A tyrosine on an edge of the sheet, its ring open to a partner, is the landmark of this site. It belongs to a PqqD family protein from Clostridium, the target here, and the partner is a small helical minibinder of 90 residues. Every structure and every change in binding described below is computed by a model; none has been measured.

The target's sequence: MDIKLNTKVLKNCNTYVSEINEDKAIMNLEKGEYFALNSIGSRIWDALDETSIPSEIINILIKEYDINEEKCTDSVLKFLNKLYEIGLLNIA

The starting binder's sequence: GIEPSPEELEEIARRVLRIFGLDPNDKKYFDKAFFAVLMYYGEAKRREGEGPSEEEKFEMAKDALRFMFGREVSEEDIERAARFVVEIMR

In silico complex, binder last:
């Protein structure tokens, strides 16, 4: 199952977050798996508190970072699907 | 066996901070120590069927603590805390 531009996604409530310097480390408490986010990944994670819709996250990143829309779209969707695979996101 | 309660894991994290000479009530440090303890616990649980040696468990605990604190505490303190974590979670 894939996350697409209009797929509503929510942070999994069964996670634990810690900061490492300016990045984040996030653990799925049920599986015991963890993932370290770089600065862009951390910004996407925070943006999930602003919106549940991937296309809206992409628009935020394009505006804030002045980056190519097509490349941003591909990267964000791959990233969100990775978070879903490791249990950090749920599809609503 | 009996799995540790969240309260037990929190106390282990606070004791790790005391070993490091860090304030066990500092929220940022507590979150980092708790995360490291969870990393060790999760890895140890995943490898439970393999029967890791005491040396392997020690390396696992050091890796977790180094990941979270490697820039903030000495390797000697990492080793002392790792020995404690392996022993208390035996």
């Amino acid at each position: 199952m894939d996350i697409k531009l209009n797929t509503k996604v929510l942070k999994n409530c069964n996670t634990y977050v810690s900061e490492i310097n300016e990045d984040k480390a996030i653990m799925n408490l049920e599986k015991g798996e963890y993932f370290a986010l770089n600065s862009i990944g951390s910004r996407i994670w925070d943006a999930l508190d602003e919106t549940s819709i991937p296309s809206e996250i992409i628009n935020i990143l394009i505006k804030e970072y002045d980056i190519n829309e097509e490349k941003c779209t591909d990267s964000v969707l791959k990233f969100l699907n990775k978070l879903y695979e490791i249990g950090l996101l749920n599809i609503a | 066996g009996i799995e540790p309660s969240p309260e037990e894991l929190e106390e282990i994290a606070r004791r790790v901070l005391r070993i490091f000479g860090l304030d066990p009530n500092d929220k940022k440090y507590f979150d980092k120590a708790f995360f490291a303890v969870l990393m060790y616990y999760g890895e140890a649980k995943r490898r439970e069927g393999e029967g890791p040696s005491e040396e392997e468990k020690f390396e696992m605990a050091k890796d977790a603590l180094r990941f979270m604190f490697g820039r903030e505490v000495s390797e000697e303190d990492i080793e002392r805390a790792a020995r404690f974590v392996v022993e208390i979670m035996r």

The landmark is the target's Tyr16. Around it lie strand residues Ser18, Ile20, Ala25, Met27 and Tyr34, with a loop from Leu29 to Lys31 beside them. In the modelled complex, the binder's helix 2 covers most of this surface. Its Asp31 hydrogen-bonds to Tyr16, and Phe34, Phe35, Leu38 and Met39 pack around Tyr16, Met27 and Tyr34. From helix 3, Phe67 reaches Ile20 and Tyr34, and Met68 reaches Ile20. This is the first working design, and each mutant below is compared with the working design of its moment.

Is the predicted binding of the binder to the target lower or higher after K32R/L38W? Lower. Both positions are on helix 2. Lys32 only grazes the target's Ser18 and Glu19, while Leu38 packs against Tyr16 and Met27. For the mutant, the model settles on no pose it trusts, so the new contacts can't be read. Tryptophan is much bulkier than leucine and may not fit, but the two mutations are not separated. The working design is unchanged.

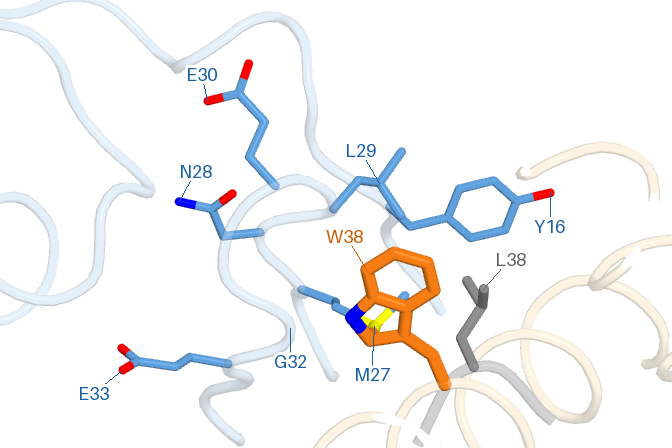
L38W, with the old side chain in gray, the new one in orange and target residues including Tyr16, Met27 and Leu29 in blue. The close-ups each come from a single predicted structure, whose polar contacts are dashed; the text goes by what most predictions agree on, which may be fewer bonds.

Is predicted binding gained or reduced with I2L? Neither; it's essentially unchanged. Residue 2 is in the loop at the start of the binder and has no steady contact with the target as isoleucine or as leucine. Swapping one greasy side chain for another of the same size, away from the interface, gives the target little to notice. The mutation is not carried forward.

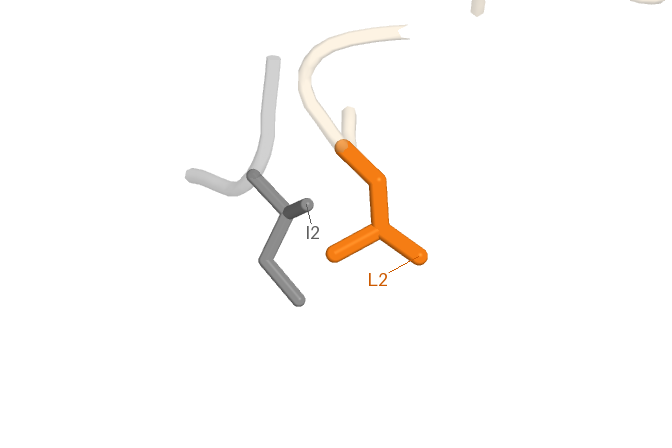
I2L, with no target residue close enough to be drawn.

Does the F35L/R46L variant enhance binding of the binder to the target? No, the model expects it to reduce binding. Phe35, on helix 2, is the broadest contact of the working design, packing on the target's Tyr16, Ser18, Ala25, Ile26, Met27 and Tyr34. Arg46, further along the helix, lightly brushes Lys31 and Gly32. The mutant yields no trustworthy pose. Leucine lacks phenylalanine's flat ring and probably fills this area less well, though R46L may contribute. Phe35 and Arg46 stay.

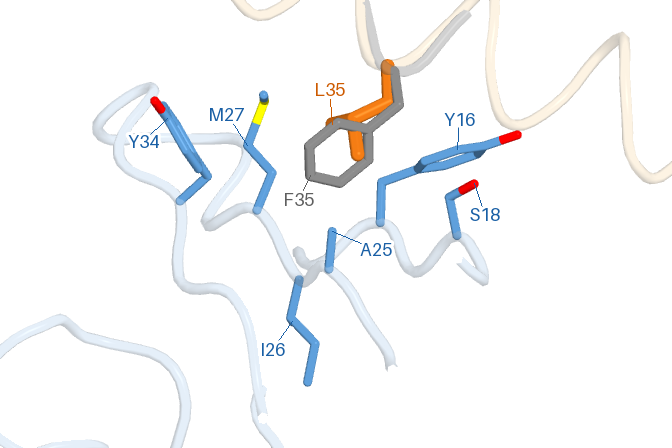
F35L, laid onto the earlier design's pose, with the target's Tyr16, Ser18, Ala25, Ile26, Met27 and Tyr34.

How would binding to the target shift if the binder took on G42H/F58L? It would probably strengthen, and by a large margin. Gly42, on helix 2, has no side chain and touches nothing steadily. His42 is modelled with its side chain hydrogen-bonded to the backbone of the target's Leu29 and packed on Gly32. Residue 58, on helix 3, makes no steady contact before or after, while Asp31 now also packs on Ser18. The new histidine contacts are a likely reason for the gain, but F58L is untested alone. Both mutations join the working design.

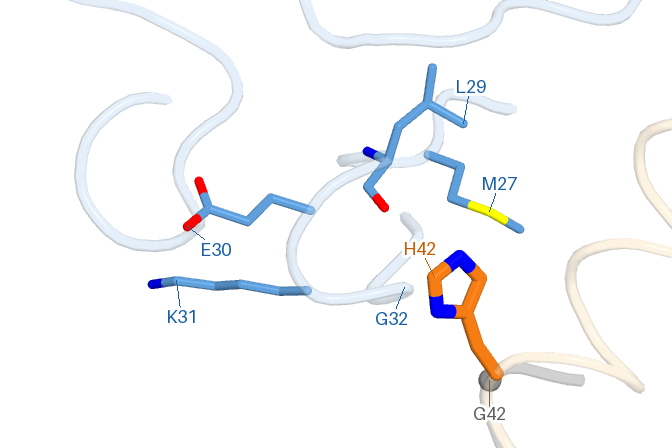
G42H, with the target's Met27, Leu29, Glu30, Lys31 and Gly32.

Claim: the K28A/M39F variant is a better predicted binder than the working design. Agree or disagree? Disagree; it is predicted to bind far worse. Lys28, near the start of helix 2, only skims the target's Glu19. Met39, further along, packs on Met27 and Tyr34. The model can't place the mutant reliably. A rigid ring may suit the space held by flexible methionine poorly, and losing a lysine near a glutamate may also cost something; the pair doesn't say which matters. The working design keeps Lys28 and Met39.

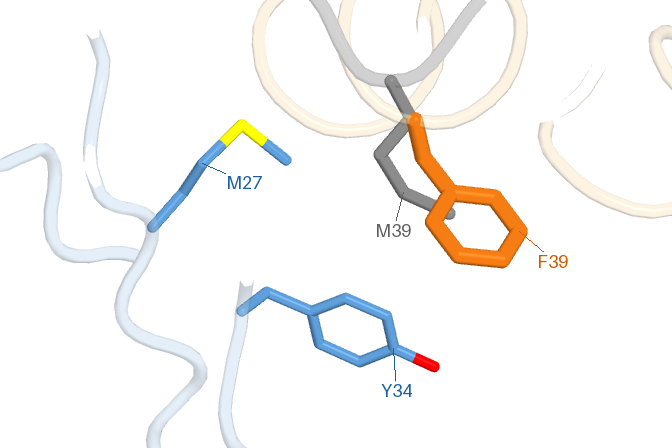
M39F, with the target's Met27 and Tyr34.

Is predicted binding lower or higher after M39E? Lower, and severely so. This time position 39 changes alone, so the loss belongs to it. Methionine packs on the target's Met27 and Tyr34; with glutamate, no dependable pose emerges. A negative charge is probably a poor replacement for a greasy side chain against that surface. Met39 remains.

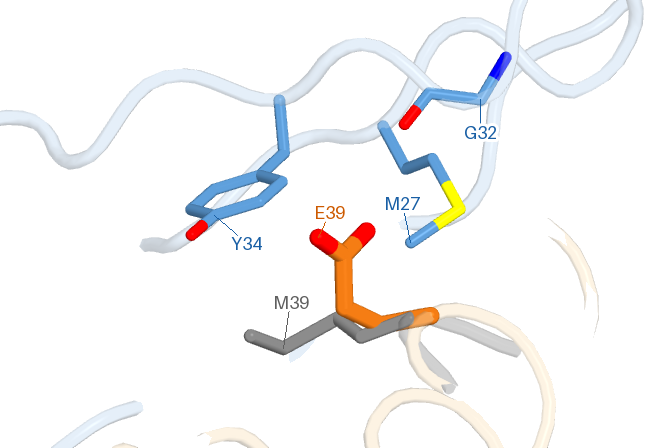
M39E, laid onto the earlier design's pose, with the target's Met27, Gly32 and Tyr34.

Is predicted binding gained or reduced with F34L/M39V? Reduced, by a large amount. Phe34 packs on the target's Tyr16, and Met39 on Met27 and Tyr34. Both replacements are still greasy but smaller, and the model loses its hold on the pose. The likely problem is lost bulk, with the share of each mutation unknown. Neither is kept.

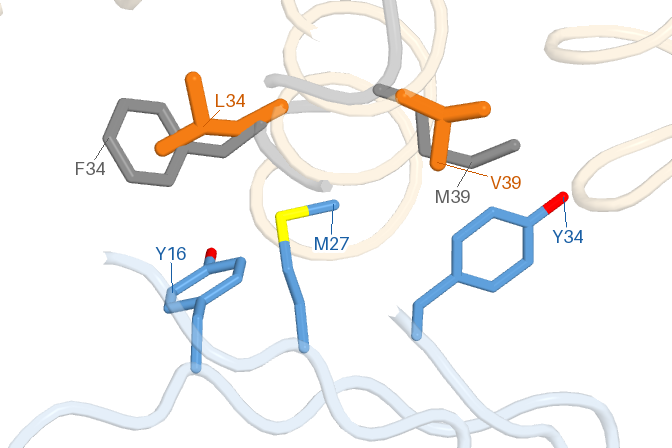
M39V and F34L, with the target's Tyr16, Met27 and Tyr34.

Does the M68W/R71L variant enhance binding of the binder to the target? No, it is predicted to reduce binding drastically. In the working design Met68, on helix 3, now touches Ser18, Glu19 and Ile20 only lightly, and Arg71, in the loop that follows, packs on the target's Asn21. The mutant has no pose worth reading. Leucine can't offer the polar, charged group that arginine holds near Asn21, and tryptophan may be too large for its place. Either could be to blame, and the working design stands.

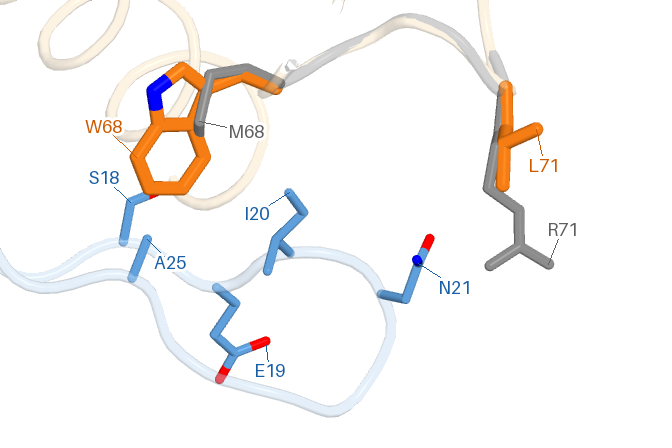
M68W and R71L, laid onto the earlier design's pose, with the target's Ser18, Glu19, Ile20, Asn21 and Ala25.

How would binding to the target shift if the binder took on S5T/F67Y? It would probably not shift. Residue 5, in the opening loop, has no steady contact either way. Residue 67, on helix 3, packs on the target's Ile20 and Tyr34 as phenylalanine and does the same as tyrosine. The aromatic ring is kept, and the added hydroxyl seems to bring neither gain nor harm. The working design carries on without these mutations.

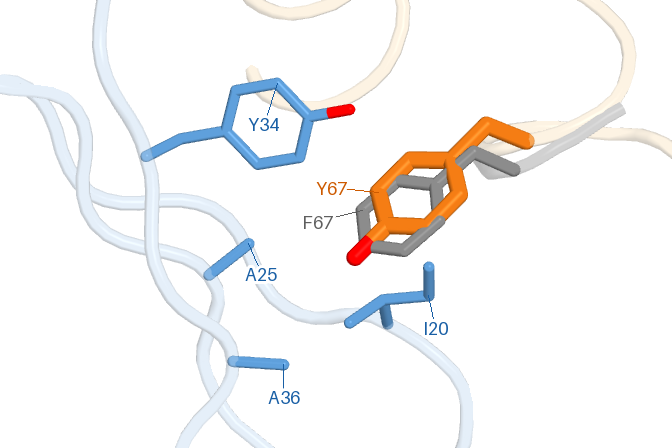
F67Y, with the target's Ile20, Ala25, Tyr34 and Ala36.

Claim: the M68F/R71G variant is a better predicted binder than the working design. Agree or disagree? Disagree; the model has it binding far worse. Met68 has its light touches on Ser18, Glu19 and Ile20, and Arg71 its packing on Asn21. Glycine removes the arginine side chain entirely, so that contact must go, while the effect of phenylalanine at 68 can't be told apart from it. No reliable pose shows what replaces them. Met68 and Arg71 are retained.

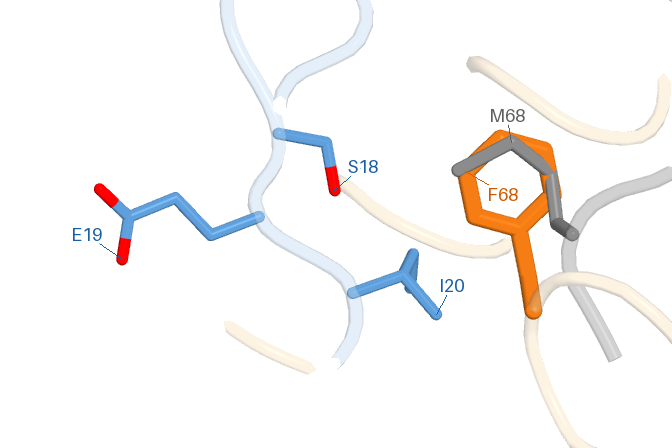
M68F, with the target's Ser18, Glu19 and Ile20.

Is predicted binding lower or higher after F35Y? Lower, by a wide margin, and from one mutation alone. Phe35 packs on the target's Tyr16, Ser18, Ala25, Ile26, Met27 and Tyr34. Tyrosine keeps the ring but adds a polar hydroxyl, which is probably unwelcome in such a closely packed, mostly greasy spot. The model offers no settled pose to confirm this. Phe35 stays in the working design.

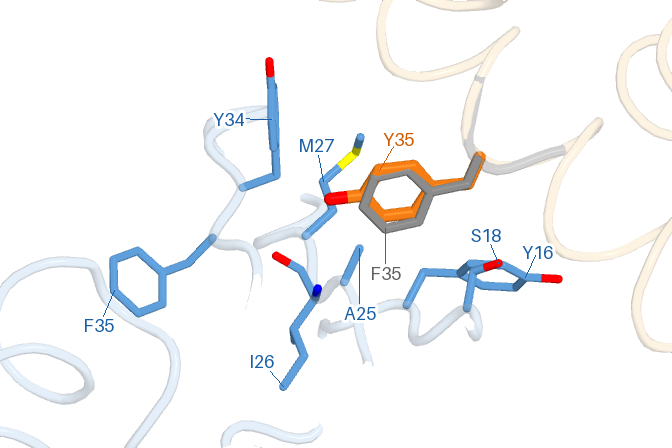
F35Y, laid onto the earlier design's pose, with target residues including Tyr16, Ala25, Met27, Tyr34 and the target's own Phe35.

Is predicted binding gained or reduced with F67W? Gained, clearly. Phe67 packs on the target's Ile20 and Tyr34; Trp67 keeps both and adds Ala25 and Ala36. The larger aromatic surface likely accounts for the wider reach, and no other mutation shares the credit. F67W enters the working design.

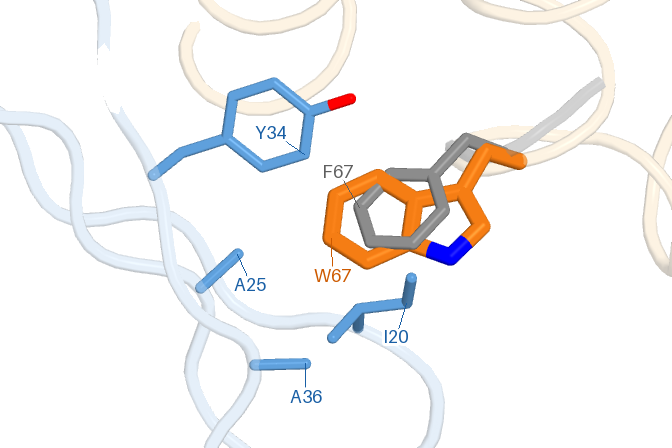
F67W, with the target's Ile20, Ala25, Tyr34 and Ala36.

Does the K28A/F34W variant enhance binding of the binder to the target? No, it is expected to reduce binding greatly. Lys28 gives up its faint touch on Glu19, and Ala28 has no steady contact. Yet Trp34 still packs on the target's Tyr16, just as Phe34 does. These contacts alone don't explain so large a loss, and the two mutations aren't separated. Both are dropped.

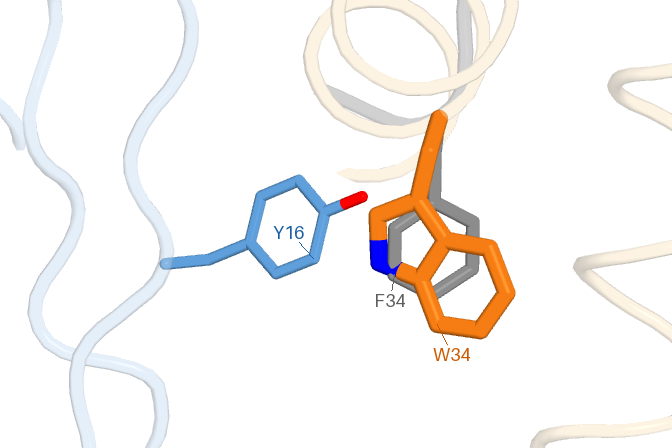
F34W, with the target's Tyr16.

How would binding to the target shift if the binder took on D31F/H42N? It would likely weaken, and badly. Asp31 hydrogen-bonds to Tyr16 and packs on it and on Ser18; His42 bonds to the backbone of Leu29 and packs on Gly32. The mutant's pose is too uncertain to read. The side chain of phenylalanine can't form a hydrogen bond like aspartate's, and asparagine is smaller than histidine, so either change could hurt. The working design keeps Asp31 and His42.

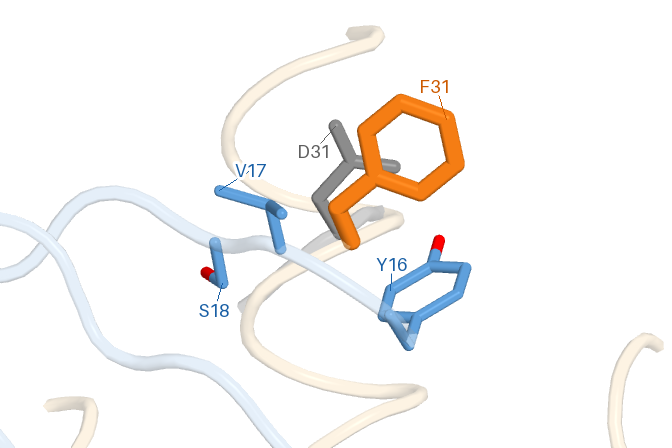
D31F, laid onto the earlier design's pose, with the target's Tyr16, Val17 and Ser18.

Claim: the P6R/L38M variant is a better predicted binder than the working design. Agree or disagree? Agree, it is predicted to bind better. Arg6, on helix 1, gains a faint touch on the target's Tyr16 and Leu29 where Pro6 had nothing steady. Residue 38 packs on Met27 as leucine, and on Met27 and Leu29 as methionine. Nearby, Phe34 also reaches Leu29 and His42 reaches Lys31, while Phe35 gives up Tyr16. Methionine's longer, flexible side chain may help it reach Leu29, but the gain belongs to the pair. Both mutations are carried forward.

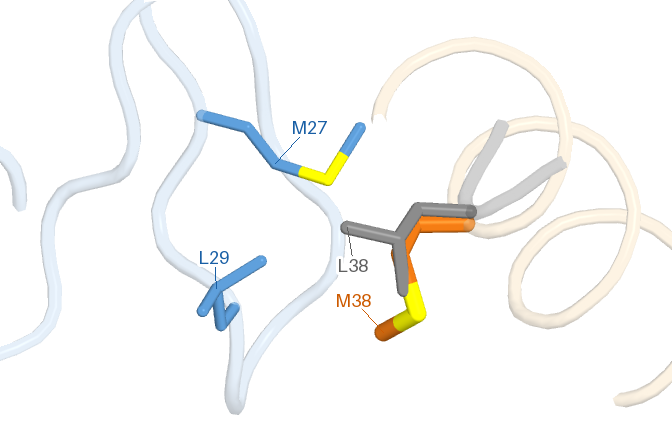
L38M, with the target's Met27 and Leu29.

Is predicted binding lower or higher after I2L/D77E? Neither; essentially the same. Residue 2, in the opening loop, and residue 77, on helix 4, have no steady contact with the target before or after. The replacements are also mild, one greasy for greasy and the other acid for acid. The working design is left alone.

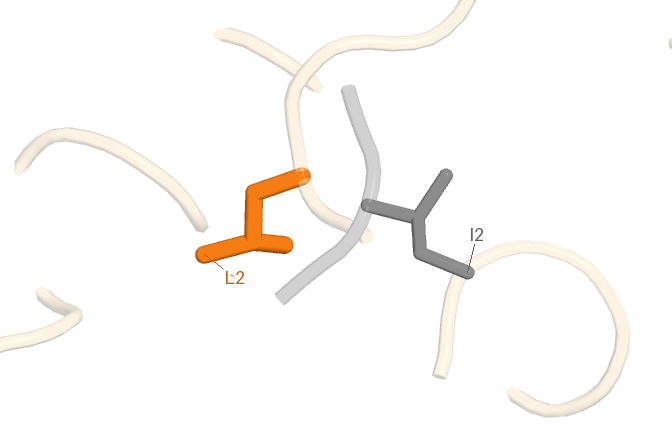
I2L, with the old binder laid onto the new pose and no target residue close enough to be drawn.

Is predicted binding gained or reduced with K32N/F35L? Reduced, by a large amount. Here the pose can be read. Phe35 packs on the target's Ser18, Ala25, Ile26, Met27 and Tyr34; Leu35 keeps only Ala25 and Met27. The backbone of Lys32 hydrogen-bonds to Ser18, and Asn32 merely brushes Ser18 and Glu19. Met68 gains packing on Ile20, but His42 loses Lys31 and Arg71 loses Asn21. The smaller, ringless leucine probably explains much of the shrunken contact at 35, though K32N may share in the loss. Neither mutation is kept.

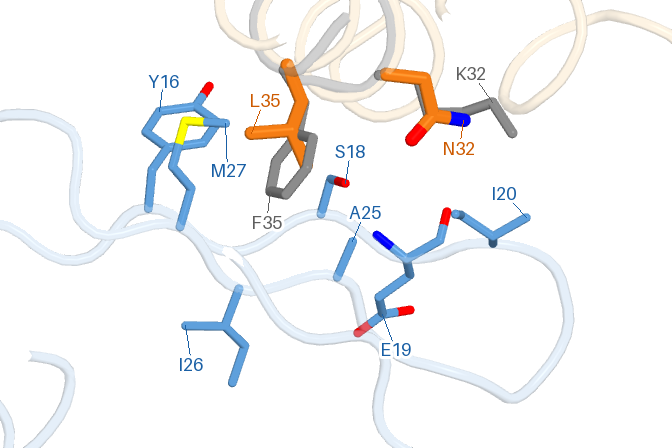
F35L and K32N, with target residues including Tyr16, Ser18, Ala25, Ile26 and Met27.

The best design overall is therefore the working design carrying P6R/L38M/G42H/F58L/F67W, and it is predicted to bind far better than the starting one.

The final binder's sequence: GIEPSREELEEIARRVLRIFGLDPNDKKYFDKAFFAVMMYYHEAKRREGEGPSEEEKLEMAKDALRWMFGREVSEEDIERAARFVVEIMR

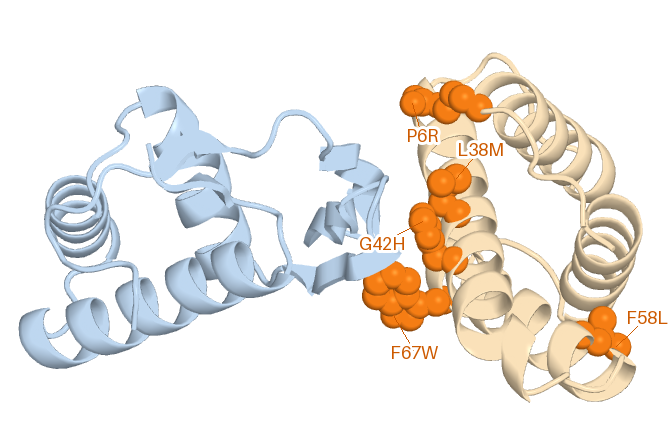
The whole final complex, with the target in pale blue, the binder in pale orange and the side chains that differ from the start as orange spheres.

What does this target want from a binder? The predictions favor a helix laid across Tyr16, Met27 and Tyr34, with a second helix reaching Ile20. Position 35 carries the center and favors phenylalanine: tyrosine alone is predicted to be very costly, and leucine fares badly in both pairs that include it. Position 39 favors methionine; glutamate is clearly disfavored, while phenylalanine and valine fail only in company. Position 67 wants an aromatic, with tryptophan ahead of phenylalanine and tyrosine about level with it.

Other lessons are less certain because mutations came together. Histidine at 42 looks useful for bonding to the Leu29 backbone, and methionine at 38 for reaching Leu29. Aspartate at 31, phenylalanine at 34 and arginine at 71 are best kept, since every pair that changes one of them is predicted to do far worse. The same caution covers Lys28 and Met68, despite their light contacts. What to avoid is a charge at 39, an added hydroxyl at 35, or lost bulk at 35. Mild changes at positions that don't touch the target, such as 2, are expected to matter little.